# Mutating an antibody Fv against a Lactobacillaceae cysteine desulfurase

The target was a cysteine desulfurase from Lactobacillaceae, possibly a single domain of it: MAYGQKAKLQGDTRTFELSPEIKRYSLRDVGFVESKGGKFTLERSLDPNSPYNQGFKFKMTVTSALDGFKMVTTTANGIKEVNVFKGNNAETHIEQLNYILKDLMDHNIIVEE

The starting Fv, with its heavy (H:) and light (L:) chains each numbered sequentially, was: VH: QVQLQESGPGLVKPSETLSLTCTVSGFSVKNSSWHWVRQAPGKGLEWLGVIYIKGSTDYNTPFTSRLTISVDTSKNQFSLKLSSVTAADTAVYYCARSKANILLHWGQGTLVTVSS VL: EIVLTQSPDFQSVTPKEKVTITCRASQSVNNYLHWYQQKPDQSPKLLIKHTSKLESGIPSRFSGSGSGTDFTLTINSLEAEDAATYYCQQHYDDIATFGQGTKLEIK

Modelled complex:
Amino acid sequence: MAYGQKAKLQGDTRTFELSPEIKRYSLRDVGFVESKGGKFTLERSLDPNSPYNQGFKFKMTVTSALDGFKMVTTTANGIKEVNVFKGNNAETHIEQLNYILKDLMDHNIIVEE
Amino acid sequence: QVQLQESGPGLVKPSETLSLTCTVSGFSVKNSSWHWVRQAPGKGLEWLGVIYIKGSTDYNTPFTSRLTISVDTSKNQFSLKLSSVTAADTAVYYCARSKANILLHWGQGTLVTVSS
Amino acid sequence: EIVLTQSPDFQSVTPKEKVTITCRASQSVNNYLHWYQQKPDQSPKLLIKHTSKLESGIPSRFSGSGSGTDFTLTINSLEAEDAATYYCQQHYDDIATFGQGTKLEIK
């Protein structure tokens, strides 16, 4: 999965772009953690009622120069990409995903195309 | 509905450590970013620093060696420690909550005097 | 360090007058410039964020304008309760700074 200026989650109809107004403090404000290489990573659960290490997750990584990103929805262990728009729990997953995406947009981290 | 209240000693001796606590009500301390700002008597506002929800911090340049901001989630509090104080550190100290580093909610402030 | 310089430092004003306060940044802060009001013996209160966006609950007589390095807070019909010190603040950088303040007193 490559860093880019645009991203679309598996099964989503929406395309998102990295905001030109992105700031390091905004990333920290929503819970991104900086790695040794200076990249910022956010990992959020899409299953608020599940035990801690079960259920699907949203992951987003931003480059240290704040000029590229990627996002994915995955299984609980982070290994497999999943389509959260399908399946028995899709309504719950979509609701949580939309809350996360709105928070990212409210902090000027991403914009919807 | 979010309320912040500073507490701590009003008098601190020079060379000692100034220690303040901000008690947060109506909001979980681990779900926001928290700031300290001070105001010397008759002077303007001076931003000291911020602690973010995952524990990283940014400190204003003159304070990087003396300032520590930390969070105590069990008490729903965050704190300030400022070491090696002088009379120049006499001020009203405010705690504040931010979103995107815009200071939305402020405590009432507490005066700390540094004197022998 | 981004330095914010306000003007004037102090102004004695009459109710119903239009009041203008300026804030000049030492380098561009785009629109990351905010205004706070501090009444005597009170904590600061946010008035305007991102140059011109009025915070909820703030009277419409307050407005903000500008961009880059030059910013203005305007009070279009001053009321007695507006006697306070006004601060601009930038957070374009990770390190926030405030202007030195502008004190308004009612004549």

Every structure and binding effect described here was predicted by computation, and none was measured.

## Round 1: H:I53Y/L:H91F

The binder bearing H:I53Y/L:H91F was predicted to engage the target far less tightly than the starting Fv, our initial working design. H:Ile53 had rested against Val30 and Gly31 of the target, whose residues carry no prefix here. The bulkier tyrosine kept only Gly31. L:Phe91 still lay against Tyr25, but its ring could not make histidine's side-chain hydrogen bond. Either loss could have mattered.

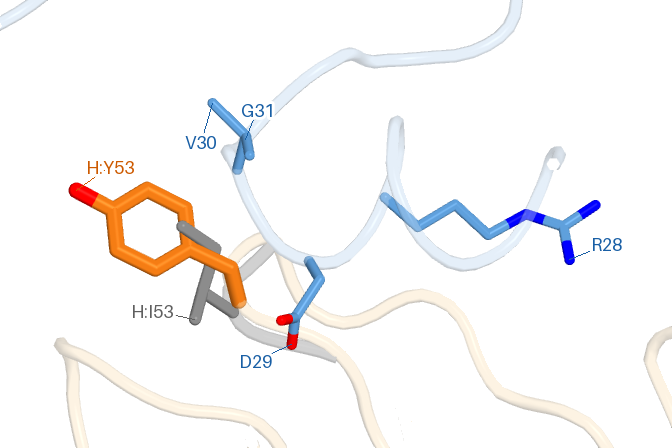
H:I53Y is shown with the old side chain gray, the new one orange, and target Arg28, Asp29, Val30 and Gly31 blue. Dashes in these pictures mark polar contacts in a single prediction; the text follows the consensus of the predictions, so the two can differ.

## Round 2: H:N101G/L:D94R

Under H:N101G/L:D94R, predicted binding was worse. Glycine gave up most of H:Asn101's contact with Tyr25, and L:His91 lost its side-chain hydrogen bond to that residue. L:Asp94 had grazed Arg24 and Tyr25, whereas arginine found no lasting partner, perhaps because this stretch of the target was already positively charged.

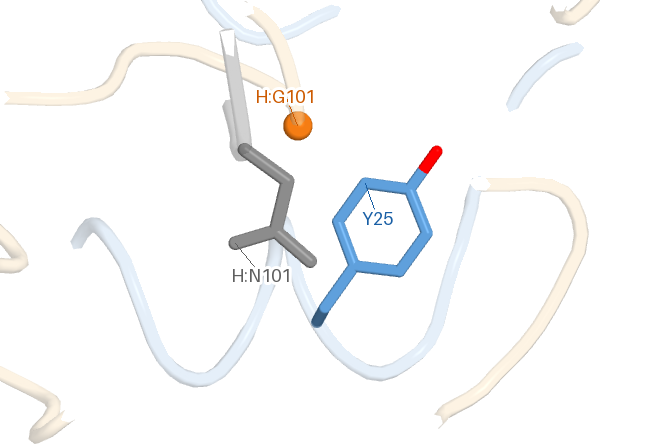
H:N101G is shown beside target Tyr25.

## Round 3: H:I53L/H:N101Y

With H:I53L/H:N101Y, the binder underperformed the working design in the prediction. H:Tyr101 lay against Tyr25 as the asparagine had. H:Leu53, although the same size as isoleucine, lost Val30, suggesting that the position of the side chain's branch mattered.

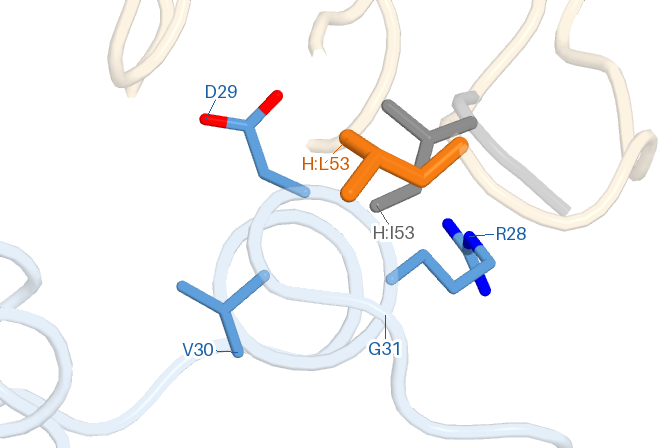
H:I53L appears with target Arg28, Asp29, Val30 and Gly31.

## Round 4: H:K54N/H:K99N

The change was H:K54N/H:K99N, and the modelled hold on the target loosened. H:Asn54 traded Val33 for contact with Arg28 and a hydrogen bond to the backbone of target Phe32. H:Asn99 only brushed Asp29 and His107, where lysine had leaned on His107. The new contacts may not have made up for the shorter reach.

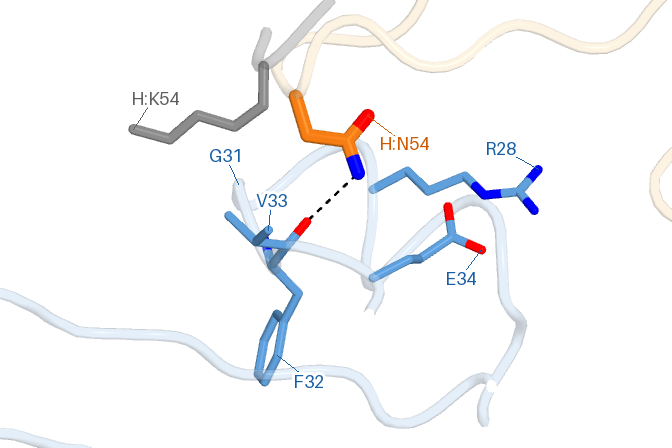
H:K54N is drawn near target Arg28, Gly31, Phe32 and Val33.

## Round 5: H:I53F/H:K99L

As a result of H:I53F/H:K99L, predicted affinity fell sharply. The original residues had touched Val30, Gly31 and His107, but the variant could not be placed reliably on the target, so there were no new contacts to explain the fall.

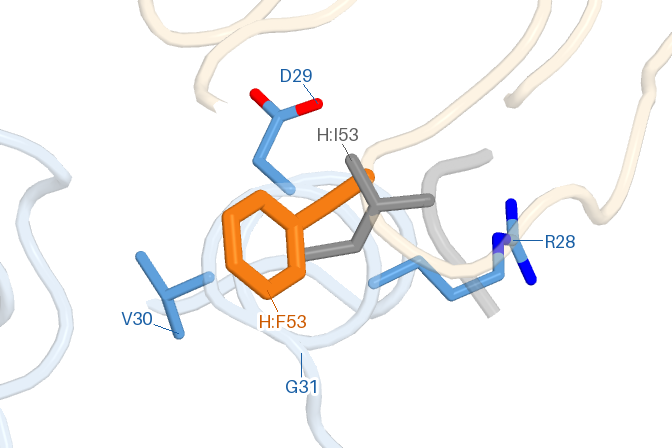
H:I53F is shown with target Arg28 through Gly31.

## Round 6: L:Y32F/L:H91R

Against the working design, L:Y32F/L:H91R was predicted to win on binding. Lacking the hydroxyl, L:Phe32 gave up hydrogen bonding to Glu21 and simply lay against Glu21 and Lys23. L:Arg91 lost histidine's side-chain hydrogen bond to Tyr25 but kept the packing and the bond from its own backbone.

Elsewhere, H:Ala100 settled against His107, and the H:Asn101 backbone bonded to Asp29. A better-seated heavy-chain CDR3 loop may have outweighed the losses. Both mutations entered the working design.

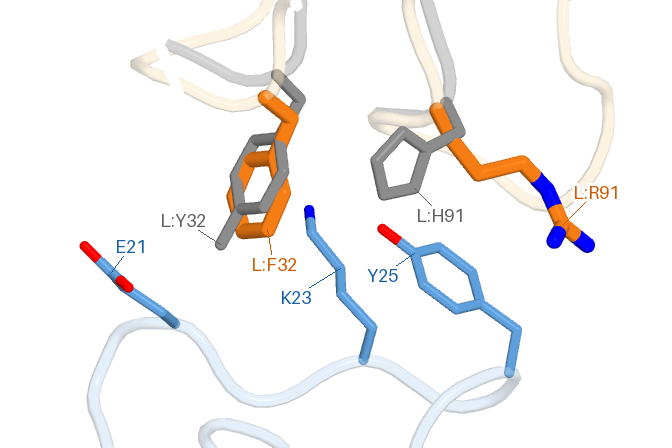
L:Y32F/L:H91R appears with target Glu21, Lys23 and Tyr25.

## Round 7: H:K54H/L:R91F

The binder carrying H:K54H/L:R91F was expected to engage the target much less tightly than the working design. H:His54 gained a hydrogen bond to the Gly31 backbone but lost Val33. L:Phe91 preserved the Tyr25 contacts without arginine's charge, and H:Asn101 lost its backbone bond to Asp29. The two mutations' effects could not be separated.

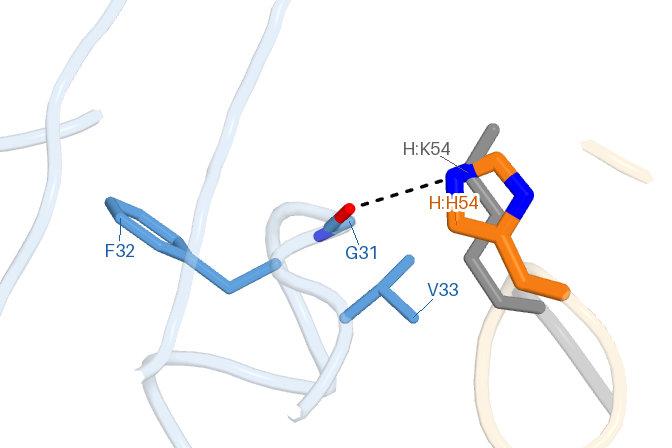
H:K54H is shown beside target Gly31, Phe32 and Val33.

## Round 8: L:L33V/L:Y92G

Under L:L33V/L:Y92G, computed binding was essentially unaffected, and the working design stayed. Neither L:Leu33 nor its replacement made lasting contact with the target. L:Gly92 lost the ring that had lain against Lys23 but kept its backbone hydrogen bond there, hinting that the ring contributed little.

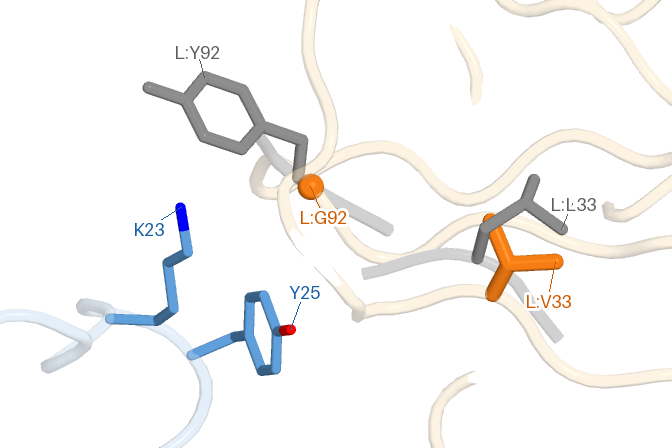
L:L33V/L:Y92G is drawn with target Lys23 and Tyr25.

## Round 9: L:N31Q/L:Y92F

With L:N31Q/L:Y92F, the binder was predicted to perform like the working design, and the pair was not kept. L:Gln31 lost only a glancing contact with Glu21. L:Phe92 retained the packing and backbone bond to Lys23, so the tyrosine hydroxyl appeared dispensable.

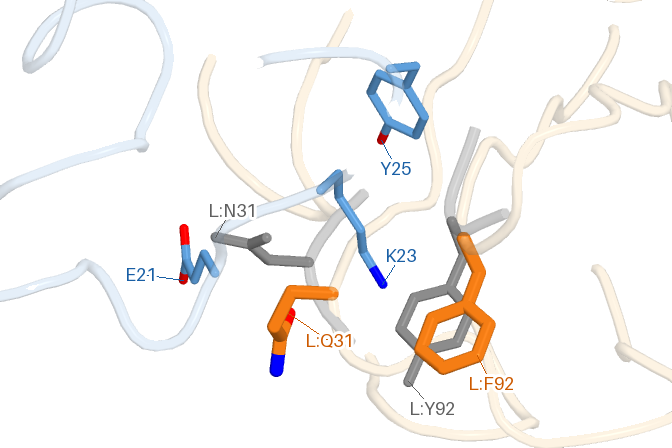
L:N31Q/L:Y92F appears near target Glu21, Lys23 and Tyr25.

## Round 10: H:S56T/H:D58I

Next came H:S56T/H:D58I, and the predicted hold was looser. H:Thr56 made fuller contact with Arg28, but uncharged H:Ile58 could not maintain aspartate's salt bridge to it. Packing of H:Ala100 on His107 and of L:Tyr92 on Lys23 also disappeared. The broken charge pair was a plausible cause, though it was not tested alone.

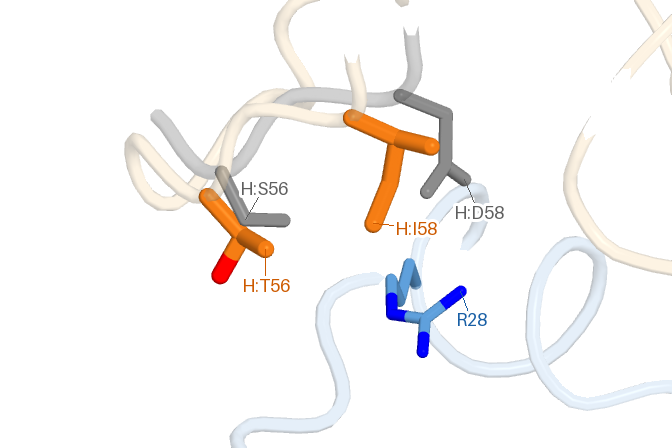
H:S56T/H:D58I is shown with target Arg28.

## Round 11: L:F32Y/L:R91Y

Following L:F32Y/L:R91Y, computed affinity decreased greatly. L:Tyr32 recovered its hydrogen bonding to Glu21, and L:Tyr91 kept the Tyr25 contacts, while H:Asn101 lost its backbone bond to Asp29. These contacts hardly explained so large a drop, but it echoed the earlier pairs that put phenylalanine at L:91.

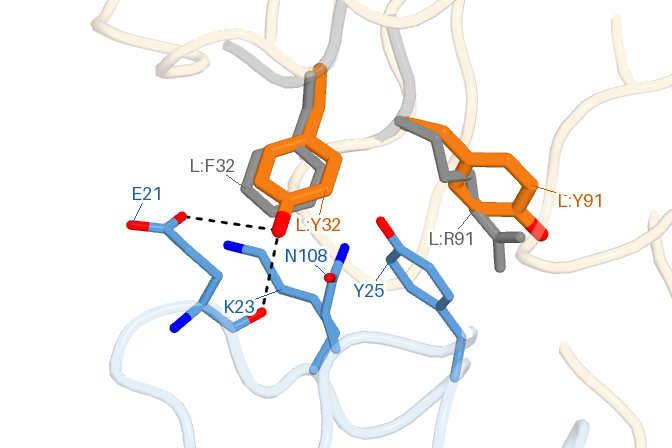
L:F32Y/L:R91Y is drawn among target Glu21, Lys23, Tyr25 and Asn108.

## Round 12: L:R91H/L:Y92F

Against the working design, L:R91H/L:Y92F was expected to lose on binding. The backbone bonds to Tyr25 and Lys23 survived, but L:Phe92 no longer lay against Lys23. H:Lys99 replaced H:Ala100 against His107, and H:Asn101 again lost its backbone bond to Asp29. Since L:Y92F had been tolerated in round 9, removing the arginine seemed the likelier cause.

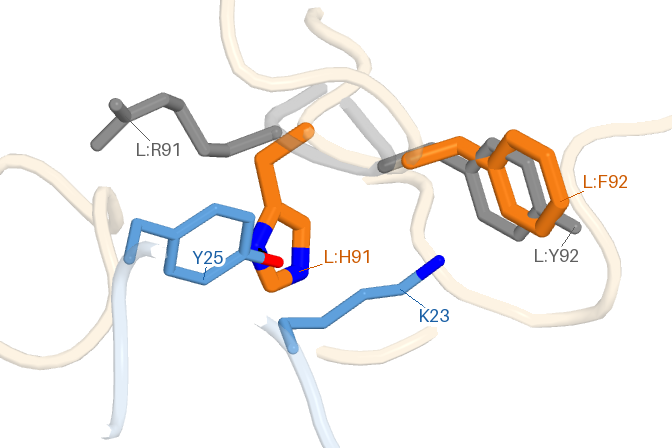
L:R91H/L:Y92F appears beside target Lys23 and Tyr25.

## Round 13: H:Y52K/H:A100Y

The binder bearing H:Y52K/H:A100Y was predicted to grip far less tightly than the working design. In that design, H:Tyr52 spanned Tyr25, Arg28 and Asp29, while H:Ala100 sat against His107 and bonded to it through its own backbone. The variant gave no trustworthy bound arrangement, so lost aromatic packing and crowding near His107 remained guesses.

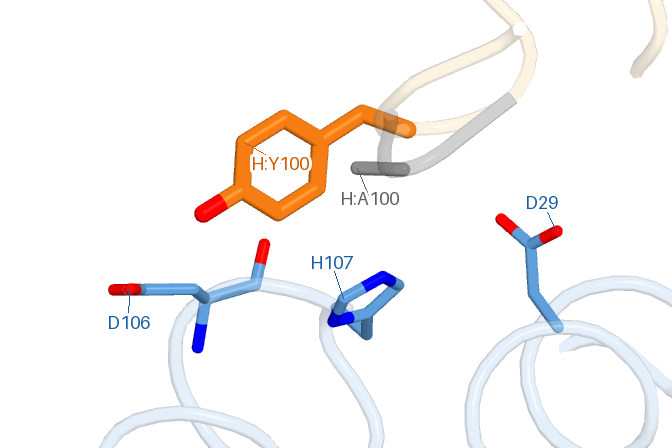
H:A100Y is shown with the variant laid onto the earlier design's pose, near target Asp29, Asp106 and His107.

## Round 14: H:K54G/L:F32Y

Under H:K54G/L:F32Y, modelled binding was much worse. Glycine left no side chain to cover Gly31 and Val33, while L:Tyr32 regained a hydrogen bond to the Glu21 backbone. H:Asn101 exchanged its backbone bond to Asp29 for a bond to Ser26, and H:Ala100 lost its packing against His107. Added hydrogen bonds apparently did not repay lost packing.

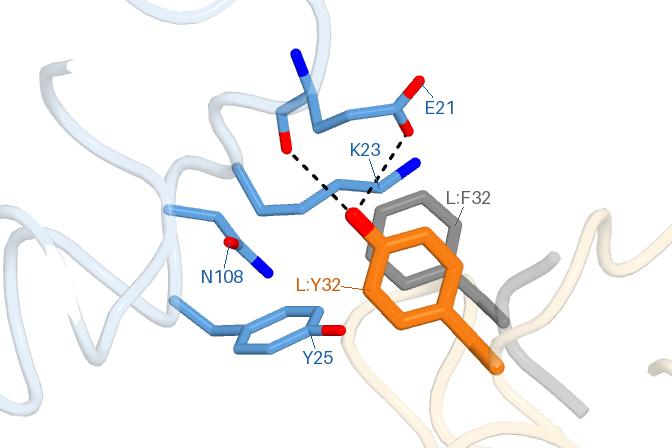
L:F32Y is drawn with target Glu21, Lys23, Tyr25 and Asn108.

## Round 15: H:A100T/L:D94E

With H:A100T/L:D94E, the binder outperformed the working design in the prediction, and both mutations were carried forward. H:Thr100 only skimmed Asp106 and His107, without alanine's backbone bond. L:Asp94 had by now formed a salt bridge with Arg28, yet glutamate merely grazed Arg24 and Tyr25. H:Asn101 gained a hydrogen bond to Ser26 and lost its backbone bond to Asp29, but that had also happened in round 14. The contacts did not explain this gain.

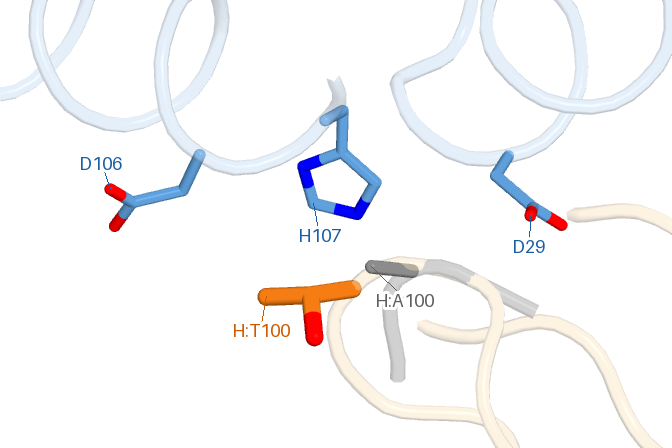
H:A100T appears with target Asp29, Asp106 and His107.

## Round 16: L:Y92L/L:E94L

The mutations were L:Y92L/L:E94L, and the computed hold became far looser. L:Leu92 kept the backbone bond to Lys23, L:Leu94 lightly touched Arg24, Tyr25 and Arg28, and H:Asn101 lost its Ser26 bond. Given the earlier tolerance at L:92, removing a negative charge near the target's arginines was the more plausible cause.

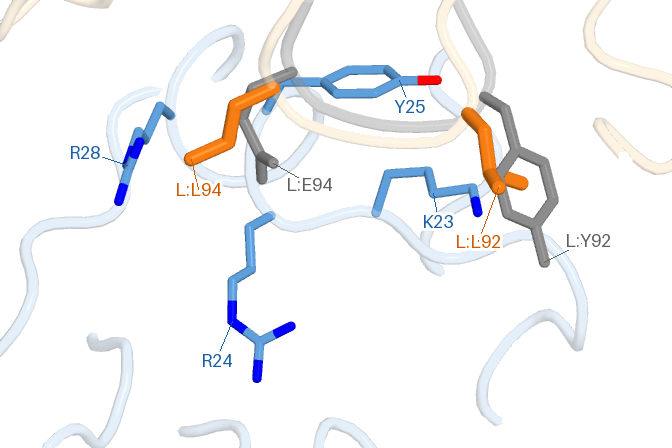
L:Y92L/L:E94L is shown near target Lys23, Arg24, Tyr25 and Arg28.

## Round 17: H:K99H/H:N101D

As a result of H:K99H/H:N101D, predicted affinity increased, and this became the working design. H:Lys99 had no longer been making stable contact, whereas histidine lay against His107 and hydrogen-bonded to the Asp106 backbone. H:Asp101 stayed against Tyr25 but gave up asparagine's bonds to Ser26 and Asp29.

Meanwhile H:Thr100 closed on His107, L:Glu94 formed a salt bridge with Arg28, and L:Phe32 left Glu21. A ring able both to pack and to hydrogen-bond may have suited this site, though neither mutation was tested alone.

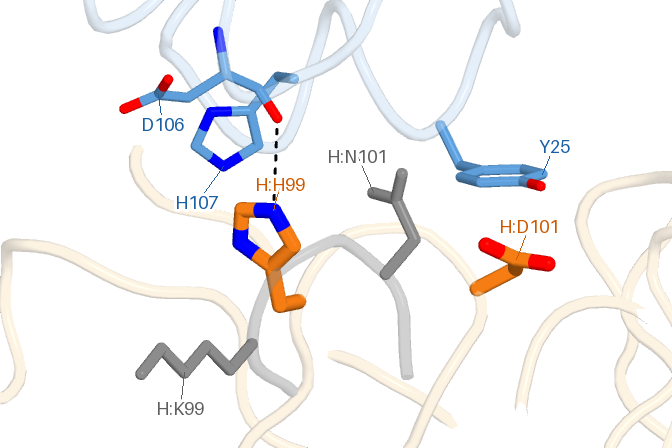
H:K99H/H:N101D is shown with the old binder laid onto the new pose, beside target Tyr25, Asp106 and His107.

## Round 18: H:H99Q/L:R91F

Against the working design, H:H99Q/L:R91F was predicted to lose heavily on binding. H:Gln99 let go of Asp106 and His107, while L:Phe91 kept the Tyr25 contacts. H:Ile53 lost Val30 and L:Tyr92 its backbone bond to Lys23. New light-chain packing against Glu21, Lys23 and Arg24 apparently could not compensate.

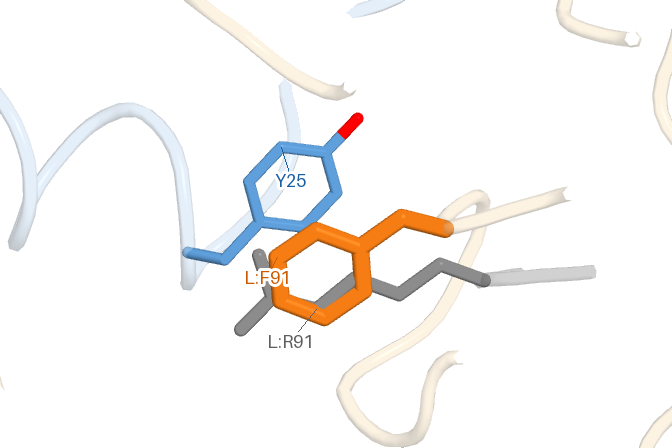
L:R91F is drawn beside target Tyr25.

## The final design: H:K99H/H:A100T/H:N101D/L:Y32F/L:H91R/L:D94E

The best design came from round 17 and retained the mutations of rounds 6 and 15. It had a confidently modelled interface and was predicted to bind far better than the start.

Its sequence was: VH: QVQLQESGPGLVKPSETLSLTCTVSGFSVKNSSWHWVRQAPGKGLEWLGVIYIKGSTDYNTPFTSRLTISVDTSKNQFSLKLSSVTAADTAVYYCARSHTDILLHWGQGTLVTVSS VL: EIVLTQSPDFQSVTPKEKVTITCRASQSVNNFLHWYQQKPDQSPKLLIKHTSKLESGIPSRFSGSGSGTDFTLTINSLEAEDAATYYCQQRYDEIATFGQGTKLEIK

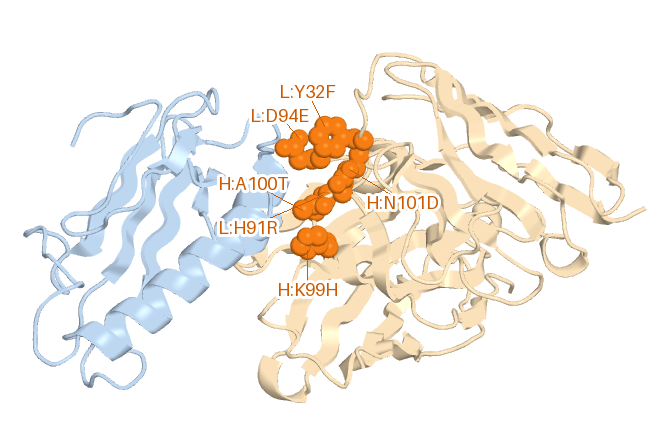
The whole final complex is shown with the target pale blue, the binder pale orange, and side chains that differ from the start as orange spheres.

## What this target wanted from a binder

The predictions favored close packing around target Tyr25, supplied by H:Tyr52, H:Asp101 and L:Arg91, and acidic partners for Arg28 at H:58 and L:94. Alongside these, H:Ser33 hydrogen-bonded to Asp29, branched H:Ile53 fitted against Asp29 and Val30, and long H:Lys54 covered Gly31 and Val33.

At Asp106 and His107, the favored combination was H:His99 beside a compact H:Thr100. Lys23 took the plain ring of L:Phe32 and a backbone bond from L:92, whose side chain seemed to matter little.

Because mutations always came in pairs, the cautions remained inferences. The predictions disfavored phenylalanine or tyrosine at L:91, leucine or aromatic rings at H:53, shorter residues at H:54, removing the acids at H:58 or L:94, and the pair H:Y52K/H:A100Y. Overall, they appeared to favor shape and complementary charge over extra hydrogen bonds.